# Changing a nanobody's loops against an acyl carrier protein

The target was the acyl carrier protein of Catellatospora methionotrophica.

Target sequence: MTVMNATSTYERLSTVFTRVMGVEPPHGPETSPQDVEAWDSLGHIKLFAEAESEFDRQLPDELMIPGHSLRQLAEAVDAAPPA

Starting nanobody, numbered sequentially along the chain: QVQLQESGGGLVQAGGSLKLSCTASGLISSIQAMGWFRQIARKKREFVASIIIKFGYTNYLDSVKGRFIISRDDAKNTLYLQMNSLKPEDTAVYYCAAALNRPSLPNEEKYNYWGQGTQVTVSS

The two are predicted to dock like this:
Amino acid sequence: MTVMNATSTYERLSTVFTRVMGVEPPHGPETSPQDVEAWDSLGHIKLFAEAESEFDRQLPDELMIPGHSLRQLAEAVDAAPPA
Amino acid sequence: QVQLQESGGGLVQAGGSLKLSCTASGLISSIQAMGWFRQIARKKREFVASIIIKFGYTNYLDSVKGRFIISRDDAKNTLYLQMNSLKPEDTAVYYCAAALNRPSLPNEEKYNYWGQGTQVTVSS
Repeated sequence: MTVMNATSTYERLSTVFTRVMGVEPPHGPETSPQDVEAWDSLGHIKLFAEAESEFDRQLPDELMIPGHSLRQLAEAVDAAPPA
Repeated sequence: QVQLQESGGGLVQAGGSLKLSCTASGLISSIQAMGWFRQIARKKREFVASIIIKFGYTNYLDSVKGRFIISRDDAKNTLYLQMNSLKPEDTAVYYCAAALNRPSLPNEEKYNYWGQGTQVTVSS
């Protein structure tokens, strides 16, 4: 049985996102930085740090540059080794 | 591999200020985050503040927000804690800590290296 974690990871990431940005992701998993005014470079750093803490995972440093959708970030969380 | 040395503790009256320093030496390029913890007598160590070095992201214990400021001088490999508006309940041994990873920084179990501690005593 293959467990697909992207949806449950997305749900947890969406909760983190809402706490950091102050709004729910307007396009669900396809929400990207251009969709959310608060998702600027500072907001992204907060999201990145809070996501690493939520999942107890260290994400690749290149993801500190905004540009990925929440789905892509959730997939990176699933692919990251435990911290 | 990493040594941490705190300084700057002492006795101060309530309402006063104190600035703690923590100098890191050794394999310091491996450190991704640093933090301050404190131990009040006969209690578990509690998180005070942390900083993710690469990103400058800071986090604080709620009771110290607005009074304490964590900062770092990269050229000197020195972490600071500026403590303002000190209260008697801030009396504790303050520890500097360093972590090789970034997740769960308020969690003391994630810190790999610790200083010896410096006493801060706030009199009423």

All structures and binding outcomes here were computed predictions, and none was measured in an experiment.

## Round 1: F55W/Y57N

The predicted verdict on F55W/Y57N, both in the binder's CDR2, was that binding worsened. Phe55 had rested against the target's helical residues Phe48 and Met64. Tyr57 had covered target Ile45, Lys46 and Ala49 and hydrogen-bonded to Glu50. The variant could not be placed reliably, so neither the bulkier tryptophan nor the shorter asparagine could be singled out. The starting design remained the incumbent.

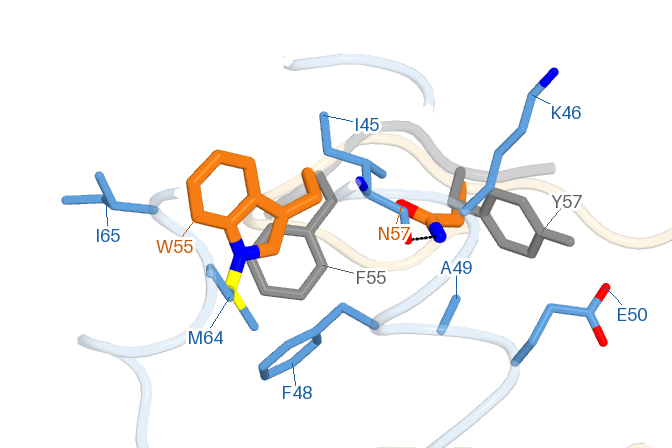
F55W/Y57N near target Ile45, Phe48, Glu50 and Met64, with old side chains gray, new ones orange and target residues blue. Here and below, any dashes link polar atoms that lie close in one sampled model; only those that persist from model to model count as bonds in the text.

## Round 2: F55E/P103Y

Predicted binding with F55E/P103Y worsened. Pro103, in the binder's CDR3, had lain against the target's loop residues Asp56, Arg57, Gln58 and Ala83. No dependable complex emerged. Tyrosine may have crowded that loop, or glutamate may have suited the nonpolar Phe48 and Met64 poorly. Both changes were dropped.

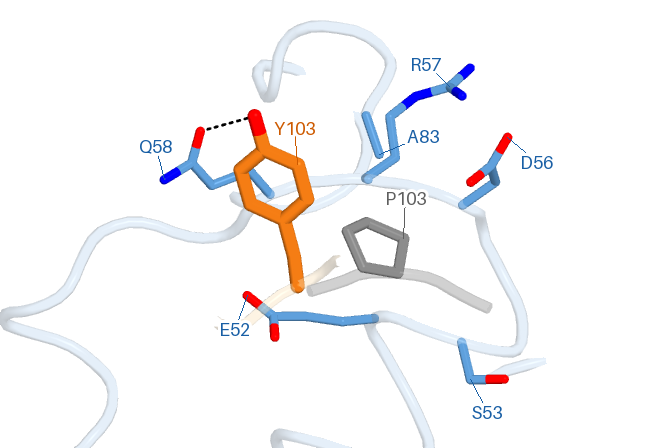
P103Y beside target Asp56, Arg57, Gln58 and Ala83.

## Round 3: F55L/R102H

F55L/R102H made predicted binding weaker and was rejected. The binder's Arg102, in CDR3, had formed salt bridges with target Glu52 and Asp61, along with hydrogen bonds to Gln58 and the backbone of Leu59. Histidine, shorter and mostly uncharged, was unlikely to replace that network. However, the variant's position was uncertain, and leucine's contribution could not be separated.

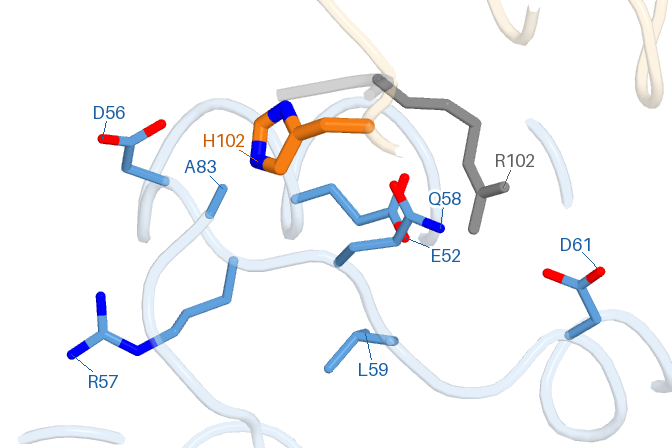
R102H near target Glu52, Gln58, Leu59 and Asp61, overlaid on the earlier design's pose.

## Round 4: Q32F/P103I

Carrying Q32F/P103I, the nanobody was predicted to be a weaker binder than the incumbent, which stayed. Its CDR1 residue Gln32 had hydrogen-bonded to target Gln58, which a phenylalanine side chain cannot do. Isoleucine meanwhile replaced the compact Pro103 with a branched group. Without a trustworthy structure, either explanation remained possible.

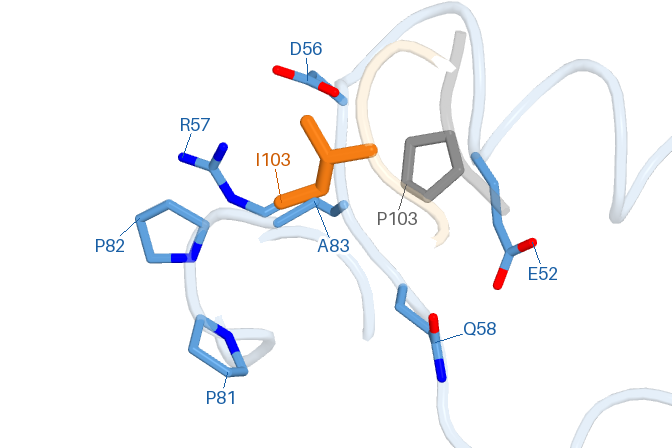
P103I near target Asp56, Arg57, Gln58 and Ala83, overlaid on the earlier design's pose.

## Round 5: N101V/K110T

Next came N101V/K110T in the binder's CDR3, and predicted binding was diminished. Asn101 had only grazed target Gln58, whereas Lys110 had formed a salt bridge with target Asp56. Losing that charge was a plausible cause, although the variant's placement was too doubtful to confirm it. Neither change was kept.

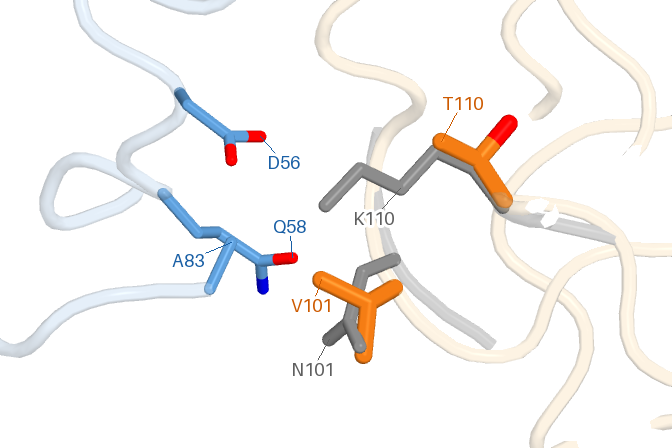
N101V/K110T near target Asp56, Gln58 and Ala83, overlaid on the earlier design's pose.

## Round 6: P103T/S104N

P103T/S104N, in CDR3, seemed to enhance predicted affinity. The binder's Thr103 gave up proline's contacts with target Arg57, Gln58 and Ala83, settling against Glu52 and Asp56 and hydrogen-bonding to the latter. Ser104 had scarcely reached the target, but Asn104 hydrogen-bonded to Asp56 and, through the backbone, to Ser53. Binder Arg102 also gained packing against Glu52. Hydrogen-bond donors appeared to suit this acidic surface, though the credit belonged to the pair. This design became the incumbent.

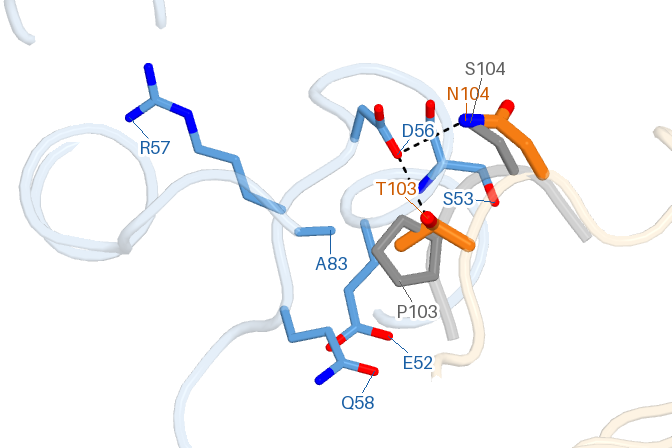
P103T/S104N beside target Glu52, Ser53 and Asp56.

## Round 7: F55I/R102A

For F55I/R102A, the computed verdict was much worse binding. In the incumbent, Phe55 touched target Ile45, Phe48 and Met64, and Arg102 still bridged Glu52 and Asp61. Isoleucine preserved nonpolar character, while alanine removed both the charge and the reach of arginine. That made R102A the likelier cause, but no credible complex was obtained. Both changes were discarded.

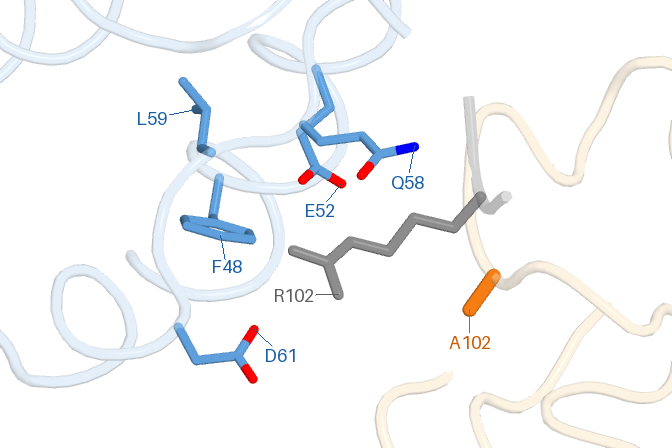
R102A near target Glu52, Gln58, Leu59 and Asp61.

## Round 8: T103G

Predicted binding with T103G improved greatly. Threonine's packing and its hydrogen bond to target Asp56 disappeared, and the binder's Gly103 merely skimmed the surface. Neighboring Asn104 now lay against Asp56 and made a backbone hydrogen bond there instead of to Ser53. Binder Gln32 lost its bond to target Gln58, and binder Lys54 lost contact with target Met64.

These contacts alone did not explain so large a gain. Glycine, having no side chain and unusual backbone freedom, may have let CDR3 settle more comfortably. The variant became the incumbent.

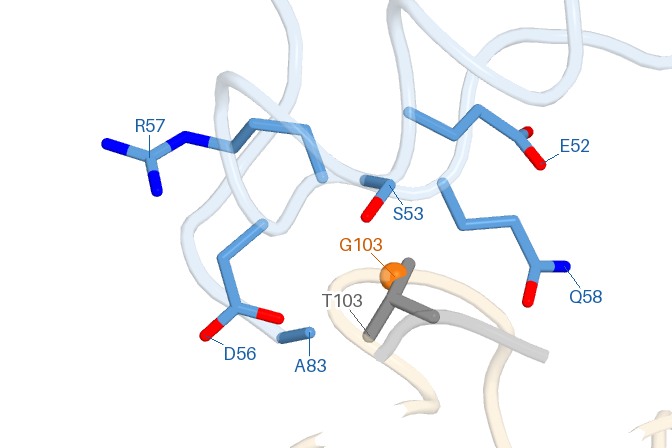
T103G beside target Glu52, Ser53, Asp56 and Arg57.

## Round 9: Q32M/N104Q

Q32M/N104Q made predicted binding much weaker. The binder's Met32, like the glutamine before it, hardly met target Gln58. Gln104 still lay against target Asp56 and now touched Ser53, bonding to its backbone, but the backbone hydrogen bond to Asp56 was gone. Binder Arg102 also lost its backbone bond to Gln58. A disturbed CDR3 backbone may have outweighed a new contact between binder Phe55 and target Ala49. The incumbent stayed.

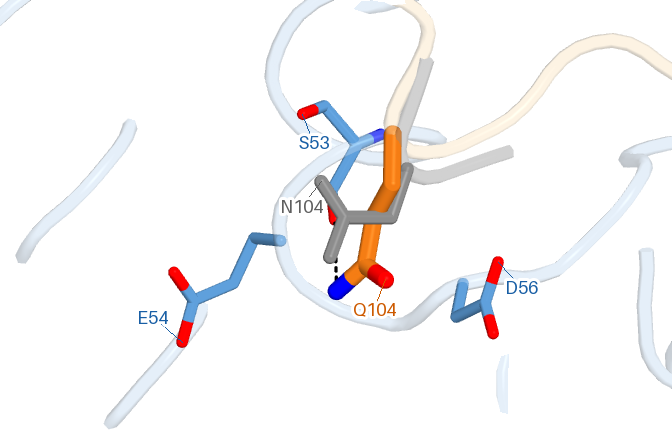
N104Q beside target Ser53, Glu54 and Asp56.

## Round 10: F55R/L100Y

With F55R/L100Y, the nanobody was expected to bind far more weakly than the incumbent. Binder Phe55 by now packed only against target Met64. Arg55 kept that contact, reached Ile45 and hydrogen-bonded to the Met64 backbone, while binder Lys54 and Arg102 also met Met64. In CDR3, Tyr100 stayed as marginal to target Gln58 as leucine had been. The added contacts did not account for the decline, though placing a charge on a nonpolar patch may have been costly. The pair was rejected.

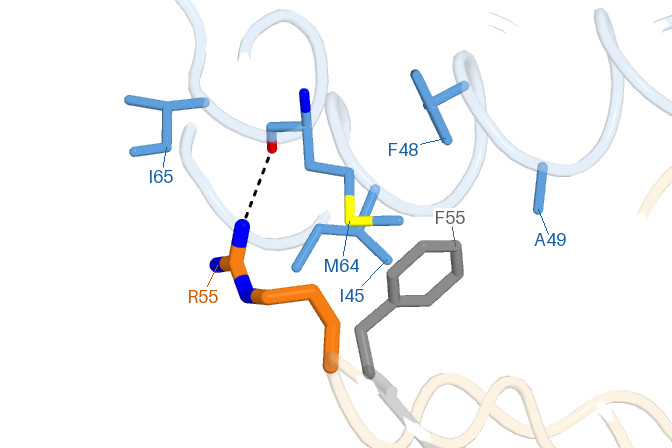
F55R near target Ile45, Phe48 and Met64.

## Round 11: F55L/N101M

When F55L/N101M was examined, predicted binding was greatly enhanced. Where phenylalanine had engaged only target Met64, the binder's Leu55 nestled against Ile45, Phe48 and Met64. Met101 packed against target Gln58, which asparagine had only brushed. In CDR2, Ile52 gained contact with target Ala49, and Lys54 with Met64.

Flexible nonpolar side chains seemed to fit these surfaces well, although neither change was tested alone. F55L had also appeared in round 3, which suggested that R102H or the older CDR3 had caused that decline. This variant became the incumbent.

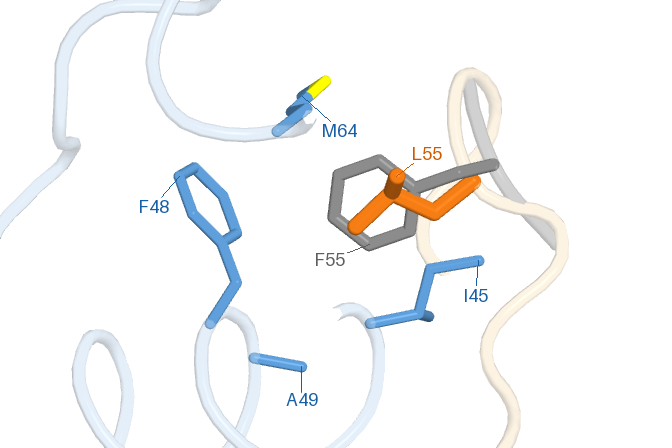
F55L near target Ile45, Phe48, Ala49 and Met64.

## Round 12: K54R/L55D

K54R/L55D, in CDR2, seemed to diminish predicted affinity sharply. The binder's Arg54 preserved lysine's salt bridge with target Asp61 and its contact with Met64. Asp55, however, kept only Ile45 from leucine's patch, and binder Ile52 lost target Ala49. A short, charged side chain on a hydrophobic surface was the more likely problem. Neither change was retained.

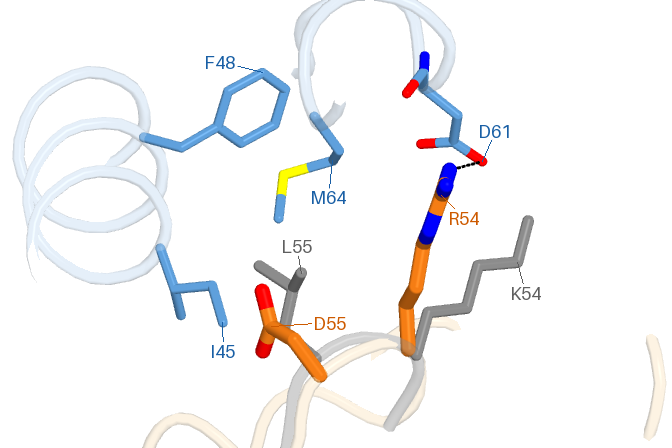
K54R/L55D near target Ile45, Phe48, Asp61 and Met64.

## Round 13: N104R

The predicted verdict on N104R was that binding held about steady. The binder's Arg104 kept asparagine's packing and backbone hydrogen bond at target Asp56, and added bonds to the backbones of target Ser53 and Glu54. It also approached target Arg12, whose like charge may have offset those gains. The incumbent kept Asn104.

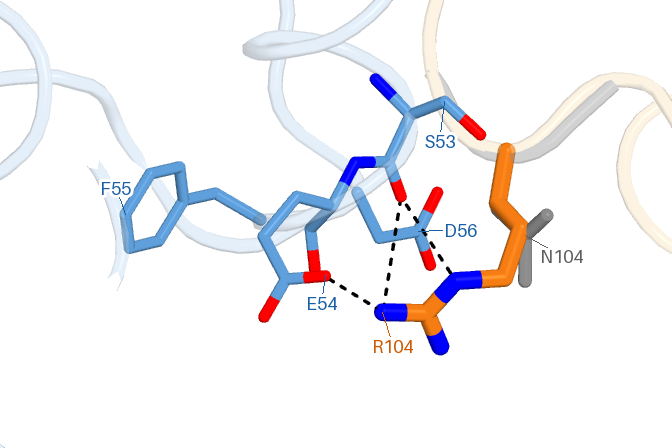
N104R beside target Ser53, Glu54 and Asp56.

## Round 14: I52K/R102K

Predicted binding with I52K/R102K worsened greatly. The first change put a charge where binder Ile52 had rested on target Ala49. The second kept a positive charge between target Glu52 and Asp61 but removed arginine's broad guanidinium group, which can bond in several directions. The complex was too uncertain to distinguish these effects, and the incumbent stayed.

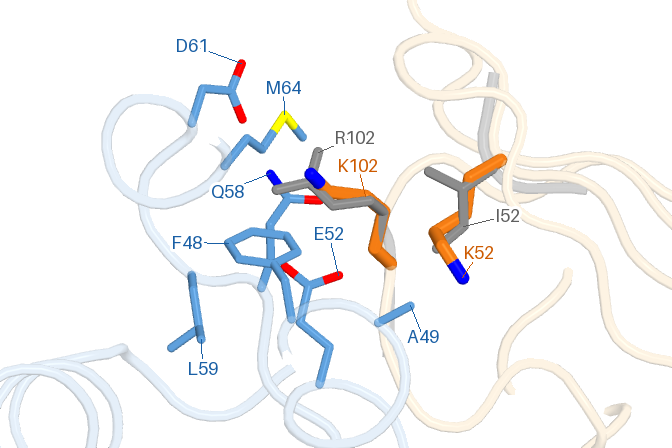
I52K/R102K near target Ala49, Glu52 and Asp61, overlaid on the earlier design's pose.

## Round 15: G103A/N104F

G103A/N104F made predicted binding much weaker. Both new binder residues lay against target Asp56, but the backbone hydrogen bond from position 104 vanished, as did the contact between binder Ile52 and target Ala49. Nonpolar packing was probably a poor substitute for a hydrogen bond beside an aspartate, and alanine may also have restricted the loop. The pair was dropped.

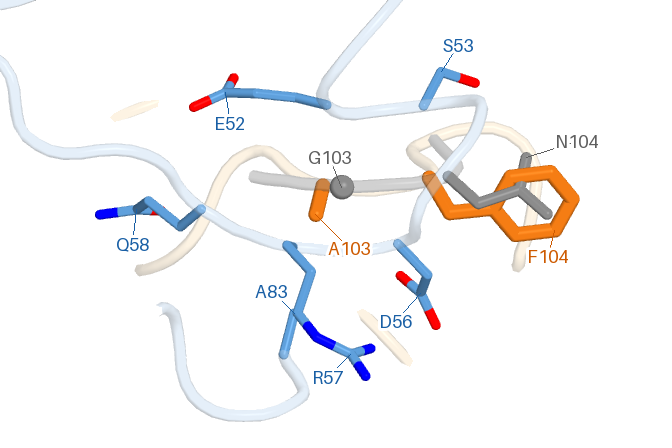
G103A/N104F beside target Glu52, Ser53 and Asp56.

## Round 16: L55M/G103E

Carrying L55M/G103E, the nanobody was predicted to be a far weaker binder than the incumbent, which stayed. Methionine was a conservative replacement for the leucine facing target Ile45, Phe48 and Met64. Glutamate introduced bulk and negative charge where glycine had sat near target Glu52 and Asp56. Repulsion was a reasonable guess, but no reliable structure supported it.

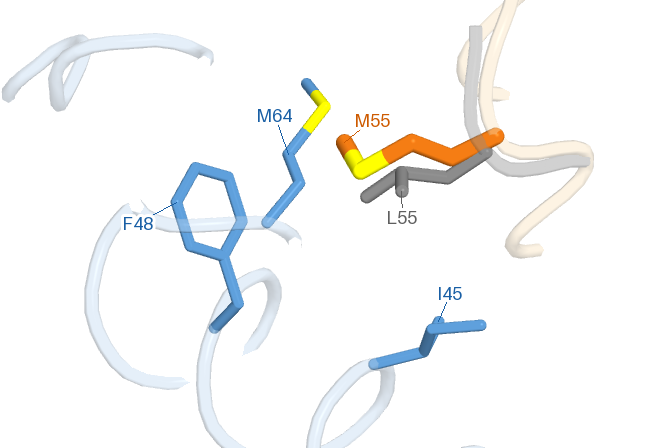
L55M near target Ile45, Phe48 and Met64, overlaid on the earlier design's pose.

## The design with F55L/N101M/P103G/S104N

The best design came from round 11 and included the changes carried forward from rounds 6 and 8. Its interface was modelled with confidence, and it was predicted to bind far better than the starting nanobody.

Final sequence: QVQLQESGGGLVQAGGSLKLSCTASGLISSIQAMGWFRQIARKKREFVASIIIKLGYTNYLDSVKGRFIISRDDAKNTLYLQMNSLKPEDTAVYYCAAALMRGNLPNEEKYNYWGQGTQVTVSS

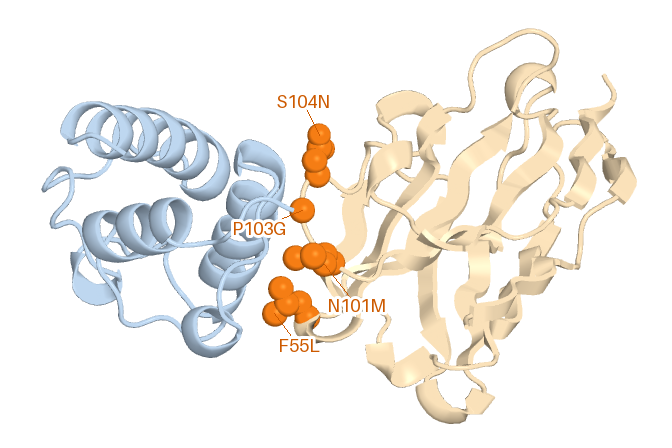
The whole final complex, with the target pale blue, the binder pale orange and the side chains that differ from the start as orange spheres.

## What the target wanted from a binder

On the target's helices, the predictions favored nonpolar packing from CDR2: binder Leu55 against Ile45, Phe48 and Met64, and binder Ile52 against Ala49. Binder Tyr57 added a ring over Ile45, Lys46 and Ala49 and a hydrogen bond to Glu50.

At the target's acidic residues, they favored positive side chains on the binder: Arg102 between Glu52 and Asp61, Lys54 at Asp61, and Lys110 at Asp56. Every variant that replaced Arg102 fared worse, although each carried a second change.

Along the target's loop, they favored binder Met101 against Gln58, glycine at 103, and a residue at 104 that preserved the backbone hydrogen bond to Asp56, as asparagine and arginine did. Glycine's advantage over threonine was the only gain traced to a single change.

The predictions argued against charge at binder positions 52 and 55, bulk or acidity at 103, and losing Arg102 or Lys110, though these warnings all came from paired changes. Extra contacts alone did not ensure stronger predicted binding.